Side-chain swaps in a minibinder against a Paludibacterium adenylyltransferase

The target was a probable nicotinate-nucleotide adenylyltransferase from Paludibacterium, possibly just one domain of it.

Target sequence: MPFHRVVGIFGGTFDPFHMAHLRMAQAYQSEACLTELRLVPAGAPYHRGGAVASPEDRLAMVRLGVADVPGMTVDDRELHRRGATFTVDTLAEIRAEIGPTVPLWFLIGGDSLLQLDHWHHWRQLFSLAHLAVAVRPGSDTLPLPPAVETEWRTRLKPRAQNDVASGTILRLTLPPLDLSASAVRDAVGSRQPISHLVPPPIASYIQNHGLYLHTPSQGTGCNS

Starting binder: MTYREEALAIYLGRPLEELVERANEYQRKLEAGKADVKSPAGKREAEENQAVWEAIERKEAALQ

In silico complex, binder last:
Amino acid sequence: MPFHRVVGIFGGTFDPFHMAHLRMAQAYQSEACLTELRLVPAGAPYHRGGAVASPEDRLAMVRLGVADVPGMTVDDRELHRRGATFTVDTLAEIRAEIGPTVPLWFLIGGDSLLQLDHWHHWRQLFSLAHLAVAVRPGSDTLPLPPAVETEWRTRLKPRAQNDVASGTILRLTLPPLDLSASAVRDAVGSRQPISHLVPPPIASYIQNHGLYLHTPSQGTGCNS
Amino acid sequence: MTYREEALAIYLGRPLEELVERANEYQRKLEAGKADVKSPAGKREAEENQAVWEAIERKEAALQ
Repeated sequence: MPFHRVVGIFGGTFDPFHMAHLRMAQAYQSEACLTELRLVPAGAPYHRGGAVASPEDRLAMVRLGVADVPGMTVDDRELHRRGATFTVDTLAEIRAEIGPTVPLWFLIGGDSLLQLDHWHHWRQLFSLAHLAVAVRPGSDTLPLPPAVETEWRTRLKPRAQNDVASGTILRLTLPPLDLSASAVRDAVGSRQPISHLVPPPIASYIQNHGLYLHTPSQGTGCNS
Repeated sequence: MTYREEALAIYLGRPLEELVERANEYQRKLEAGKADVKSPAGKREAEENQAVWEAIERKEAALQ
């Protein structure tokens, strides 16, 4: 029970890891009662127009961002995967490693929830893990696709259910900060201070490695 | 033959590596909540992506 492992994953591009990611990771850790939270940087570089920073730089920055945060680690498996990098595959690998009884969680945002029924093998996600959902203020009752609504009604619980290994949904109560990776990148490209937008070691890393200095300030941001 | 079946026939002729990159790109859009799943063009893209996933599965099964 409470002295047993509870493992959560938080996937994202993290280009770069920023304060909204950290705040959300801490809320997720607290509300799902995680003993171990793994940040999982997104796998193989996107085809044209993908991540701006290299996989190595994104990994380094995530490690810096959580180095001093108890219970948080980085799982770099997607950066080494040669095939398709679907969430169902990452969860299946982790499930195989931790066994059938350890509660496993994955986190998505509210916008992602609206498209969940289009994800590869999306129903299988619930056999592998619990789902935590971060919903923005003021968008708390957006219409869900009918299939997702059915799963939501069936699986939603008011508190984390860590007496079972998988299958429930938890709506996180702490709303996301209105800060995006593209906003951080734009601030760097415009030579504006970023000391409050990312953890200090990441600000130093960005400066020391010259990251994002040639990124256009034009509008197509990644929400990770 | 449906649109999805026609797309599948085309994608089975493509290299596995190309299909994987295409699938990963679309999946990342879905995970970010940024895919167009509602317009007529977006619905066609979703159908094509289902064909891409099926082609990947068939090619991977053939390697076993």

All structures and binding changes here were computed predictions, not measurements.

1. The first candidate put Leu30→Glu into the starting design, which served as the template. Leu30, in the binder's second helix, had rested against the target's His118 and Trp119 and hydrogen-bonded to Trp119 through its backbone. Predicted binding came out far weaker, and the swap was dropped. The model could not place this candidate reliably, but burying a carboxylate against aromatic rings likely cost too much in lost hydration.

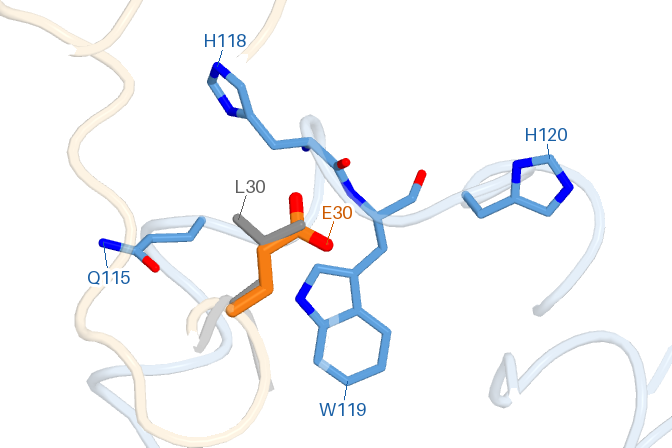
Leu30→Glu laid onto the template's pose near the target's His118 and Trp119, with the old side chain gray, the new one orange and target residues blue. In every panel, a dashed line is a polar contact in that particular model; the text goes by what most predictions agree on, which may be fewer bonds.

2. Arg28→Met, in the same helix, removed a side chain that had hydrogen-bonded to target Thr85, including its backbone. The predicted change in binding was essentially nil, so the template stayed. Met28 lay against the target's Ala44 and Gly50 instead, while binder Asn24 lost a hydrogen bond to Thr85 and Leu30 lost its bond to Trp119. Either the new nonpolar contact compensated or those bonds had been worth little.

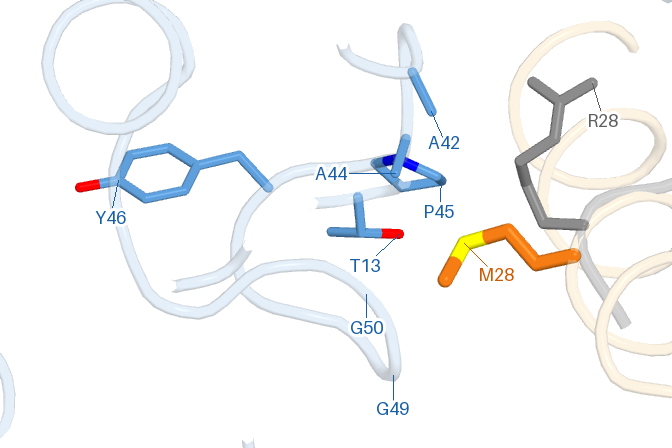
Arg28→Met with target residues including Ala44, Pro45 and Gly50.

3. Val37→Ser changed a binder loop residue that had nestled against the target's Gln115 and His118. This candidate probably bound worse, going by the prediction, and was set aside. Serine only grazed those residues, and the binder's Leu30 backbone bond to Trp119 disappeared. A small polar side chain seemed unable to cover the surface that valine's methyl groups had.

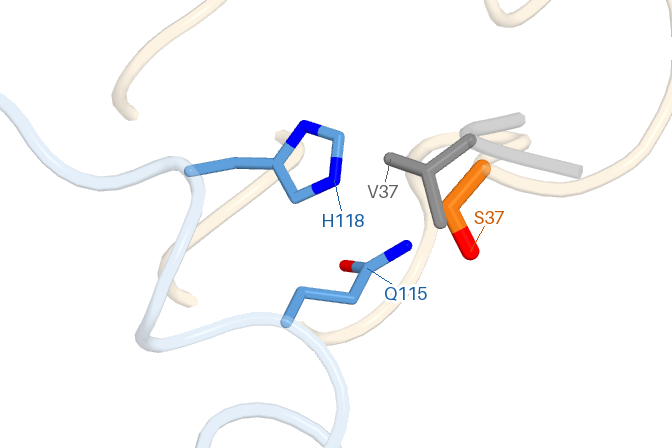
Val37→Ser beside the target's Gln115 and His118.

4. Gln27→Ile replaced a second-helix residue that had leaned on target Phe86. Modelled binding came out about equal to the template's, and glutamine stayed. Ile27 touched both Thr85 and Phe86, and binder Glu31 gained a hydrogen bond to the Thr87 backbone, but the binder's Asn24 and Arg28 gave up hydrogen bonds to Thr85. The gains and losses may have cancelled.

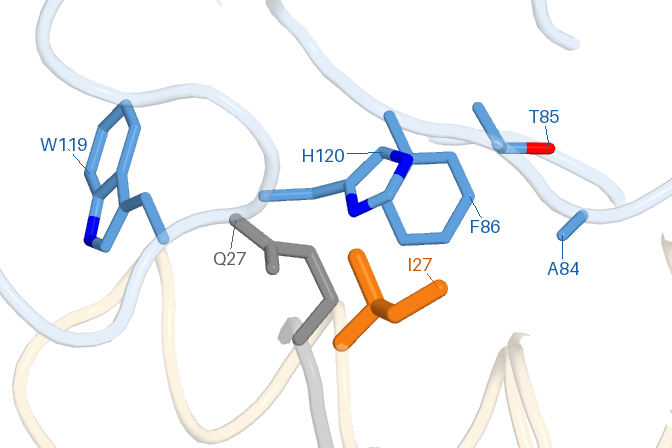
Gln27→Ile with the target's Thr85, Phe86 and Trp119.

5. Ala32→Ile enlarged a residue at the end of the binder's second helix that had only brushed the target's Asp111 and Ser112. No real change in binding was predicted, and the swap was not kept. Isoleucine hardly reached those residues either, and binder Asn24 and Arg28 again lost bonds to Thr85. The extra bulk apparently found nothing useful to cover.

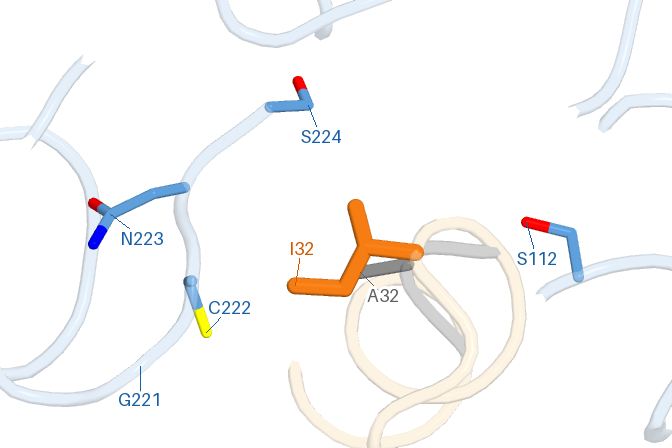
Ala32→Ile with the target's Ser112 and its C-terminal stretch from Gly221 to Ser224.

6. Glu57→Met, in the binder's third helix, took away an acid that had made only glancing contact with the target's His120 and His121. The candidate was expected to bind far worse and was discarded. It gave no trustworthy pose, and such light contact did not explain so large a drop. Possibly the histidines favored a nearby carboxylate.

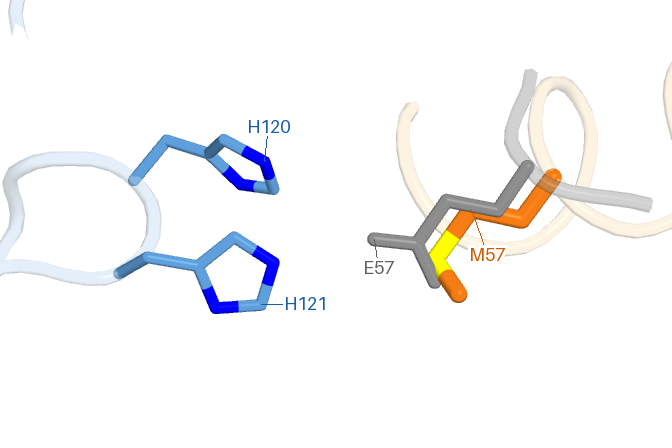
Glu57→Met near the target's His120 and His121.

7. Val20→Ile added a carbon to a second-helix residue that had sat against target Gly83. Computed binding came out about the same, leaving the template unchanged. Ile20 met the same glycine and found no new partner, which suggested that valine already covered what was available.

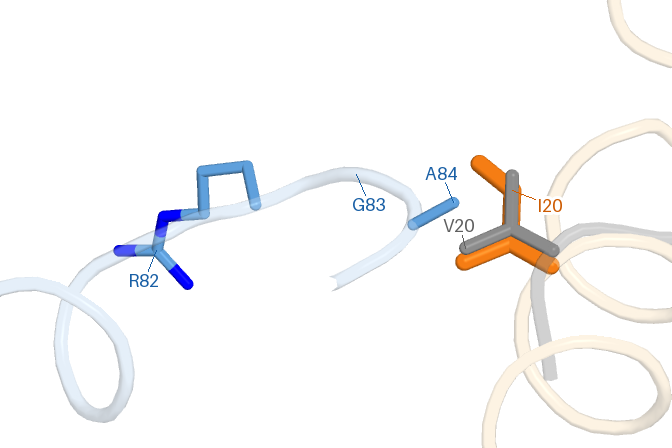
Val20→Ile against the target's Arg82, Gly83 and Ala84.

8. Arg28→Lys kept the positive charge but removed the guanidinium group from the residue that had hydrogen-bonded to target Thr85. The predicted change was a decrease in binding, so arginine stayed. Lys28 turned to the target's Tyr46 and formed a salt bridge with its Glu78, and binder Lys29 also settled against Tyr46. Methionine had given up Thr85 without penalty, so that loss alone was an unlikely cause. Perhaps the new arrangement stripped water from charged groups without repaying the cost.

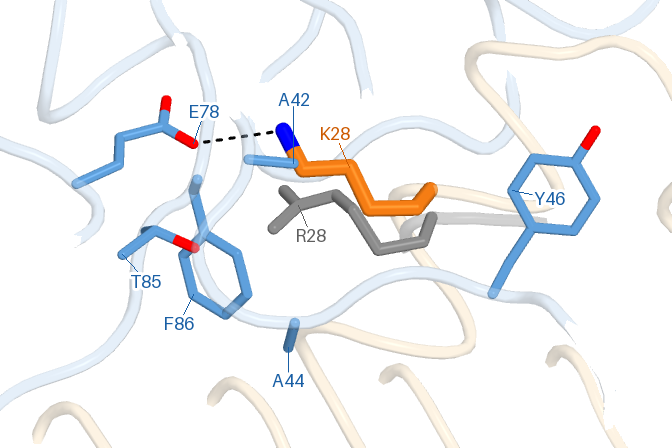
Arg28→Lys with the target's Tyr46, Glu78 and Thr85.

9. Ala35→Val altered a binder loop residue whose backbone had hydrogen-bonded to target Gln115. In the model this candidate bound far worse, and it went no further. No dependable pose emerged. Valine has the same backbone atoms, so its branched side chain may have crowded the loop or disfavored the shape that presented them.

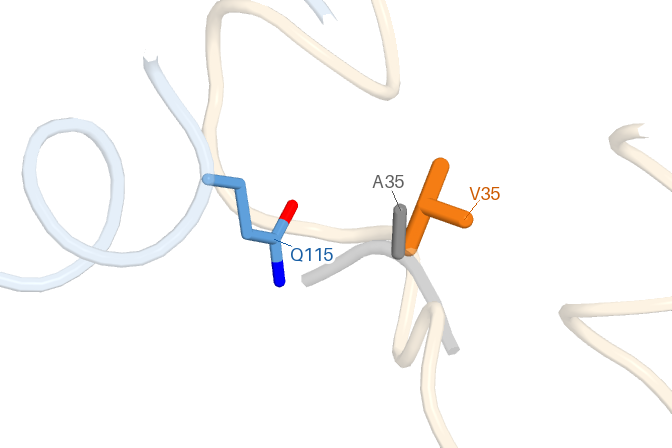
Ala35→Val beside the target's Gln115.

10. Val37→Lys put a long, charged side chain where the binder's valine had fitted against the target's Gln115 and His118. Predicted binding came out far weaker than the template's, and valine was retained. The complex was too uncertain to read contacts from. Taken with the serine result, this suggested that the site preferred a compact nonpolar group.

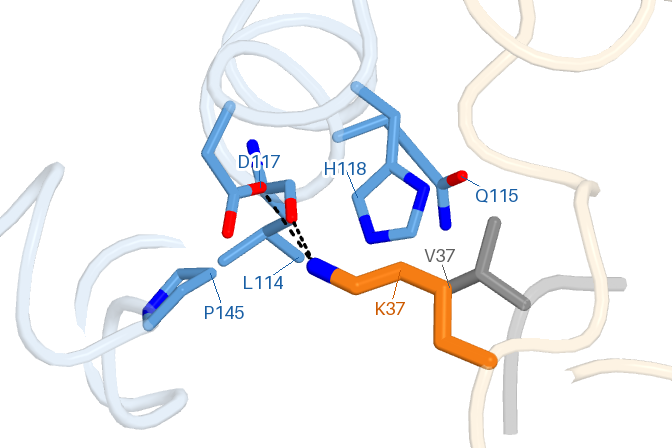
Val37→Lys with target residues including Gln115, Asp117 and His118.

11. Glu31→Gln neutralized a second-helix residue that had hydrogen-bonded to target Thr87, bonded to Ser112 through its backbone and lain against Trp119. The predicted change was an increase in binding, and this candidate became the template. Gln31 kept all those contacts. Elsewhere on the binder, Glu57 gained a hydrogen bond to His120, while Arg28 lost its bond to the Thr85 backbone and Leu30 its bond to Trp119. The likely benefit was that an amide could still bond to Thr87 while being cheaper than a charge to bury beside tryptophan.

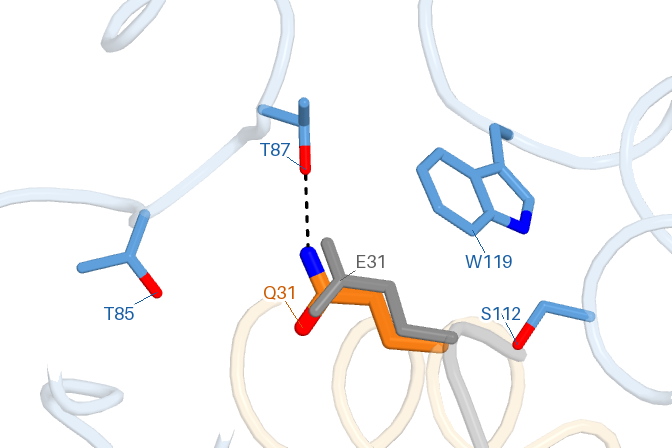
Glu31→Gln with the target's Thr87, Ser112 and Trp119.

12. Trp53→Phe shrank a third-helix aromatic that had pressed against the target's Phe86, Trp119 and His120. The candidate probably bound better, by the model's estimate, and became the template, carrying Gln31 with it. Phe53 kept Phe86 and His120 but no longer reached Trp119, and binder Gln50 gained a hydrogen bond to the His118 backbone. The smaller ring may have let the helix seat more comfortably.

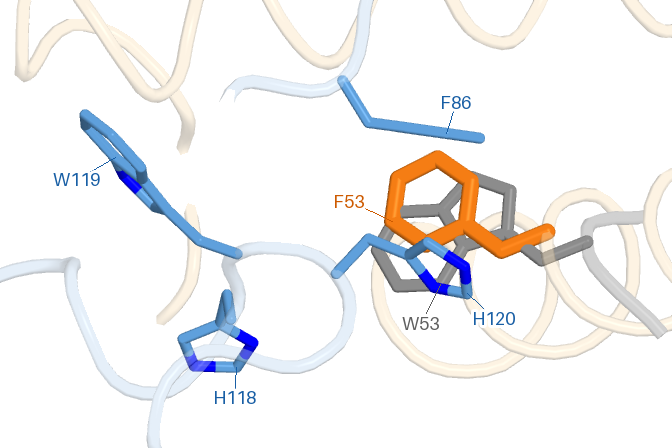
Trp53→Phe among the target's Phe86, His118, Trp119 and His120.

13. Gln27→Trp placed a large ring system where the binder's glutamine had touched target Phe86. Modelled binding came out far weaker, and the template stood. The model found no convincing pose. Since isoleucine had been tolerated here, the trouble was more likely size than hydrophobicity.

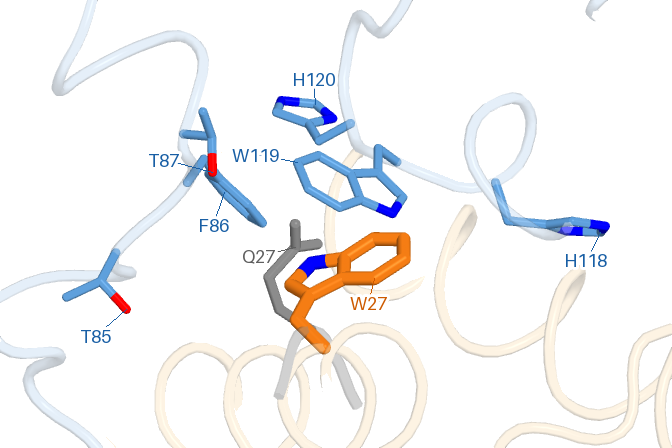
Gln27→Trp laid onto the template's pose near the target's Thr85, Phe86 and Trp119.

14. Phe53→Met exchanged the binder ring that had contacted the target's Phe86 and His120 for a flexible chain. A large decrease in binding was predicted, so phenylalanine stayed. Met53 touched the same residues, and binder Asn24 picked up contact with Ala84. However, the binder lost the Glu21 salt bridge to target Arg48, the Gln50 bond to the His118 backbone and the Glu57 bond to His121. A flat, rigid ring, which tryptophan had also supplied, may have been needed to hold the wider interface in register.

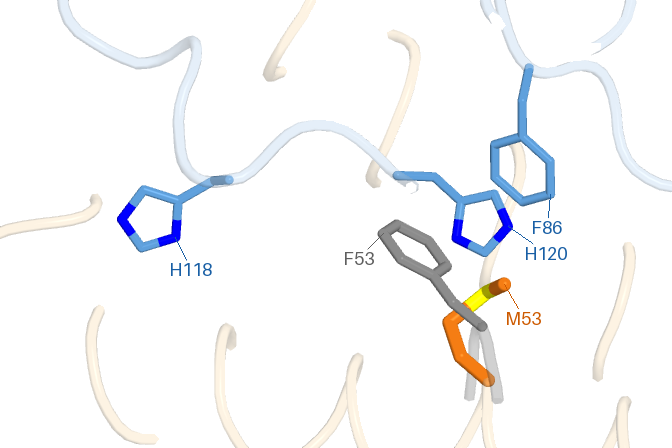
Phe53→Met with the target's Phe86, His118 and His120.

15. Gly33→Tyr added a side chain in the binder's loop, where the glycine backbone had hydrogen-bonded to target Gln115. This candidate was expected to bind worse and was not adopted. Tyr33 spread over the target's Asp111, Leu114, Gln115 and Leu142, while binder Leu30 gained contact with Gln115 and Ile56 with Phe86. But the glycine's hydrogen bond was gone, and binder Val37 slipped off Gln115. The added surface probably failed to repay the disturbance to the loop.

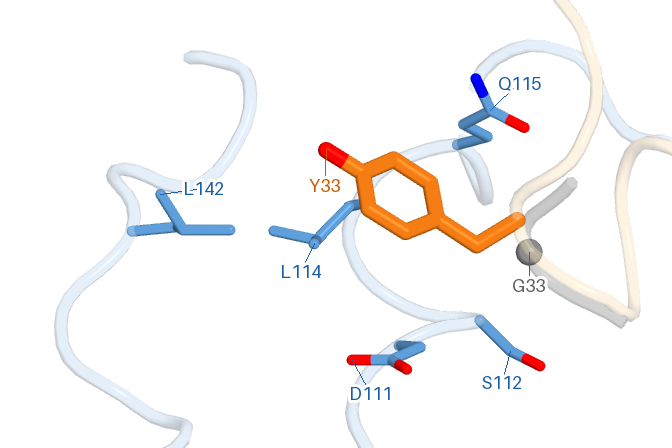
Gly33→Tyr with the target's Asp111, Leu114, Gln115 and Leu142.

The best design overall was candidate 12, carrying Glu31→Gln and Trp53→Phe. It had a confidently modelled interface and was predicted to bind far better than the starting design.

Final binder: MTYREEALAIYLGRPLEELVERANEYQRKLQAGKADVKSPAGKREAEENQAVFEAIERKEAALQ

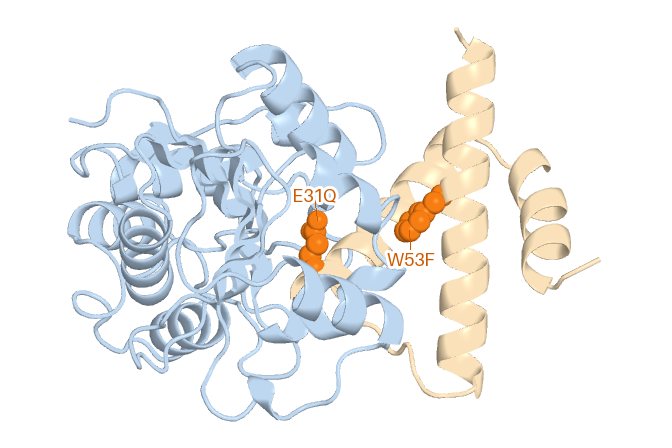
The final complex, with the target pale blue, the binder pale orange and the side chains that differed from the start as orange spheres.

For this target, the predictions favored a close fit to the patch formed by its Phe86, His118, Trp119 and His120. On the binder, that meant nonpolar leucine at 30, neutral glutamine at 31 to bond with Thr87, a medium-sized side chain at 27, and an aromatic at 53, with phenylalanine ahead of tryptophan. They also favored Glu57, which ended up hydrogen-bonded to the target's His120 and His121. Around target Gln115, they preferred a binder loop with small Gly33 and Ala35 offering backbone hydrogen bonds, and Val37 supplying compact nonpolar contact.

Binder positions 20 and 32 accepted isoleucine, and 28 accepted methionine, all without predicted gain. Glu21 and Asn24 made polar contacts with the target's Arg48 and Thr85 but were never varied. The predictions argued against charge at 30, 31 or 37, serine at 37, lysine at 28, a large ring at 27, added bulk at 33 or 35, and methionine at 53 or 57.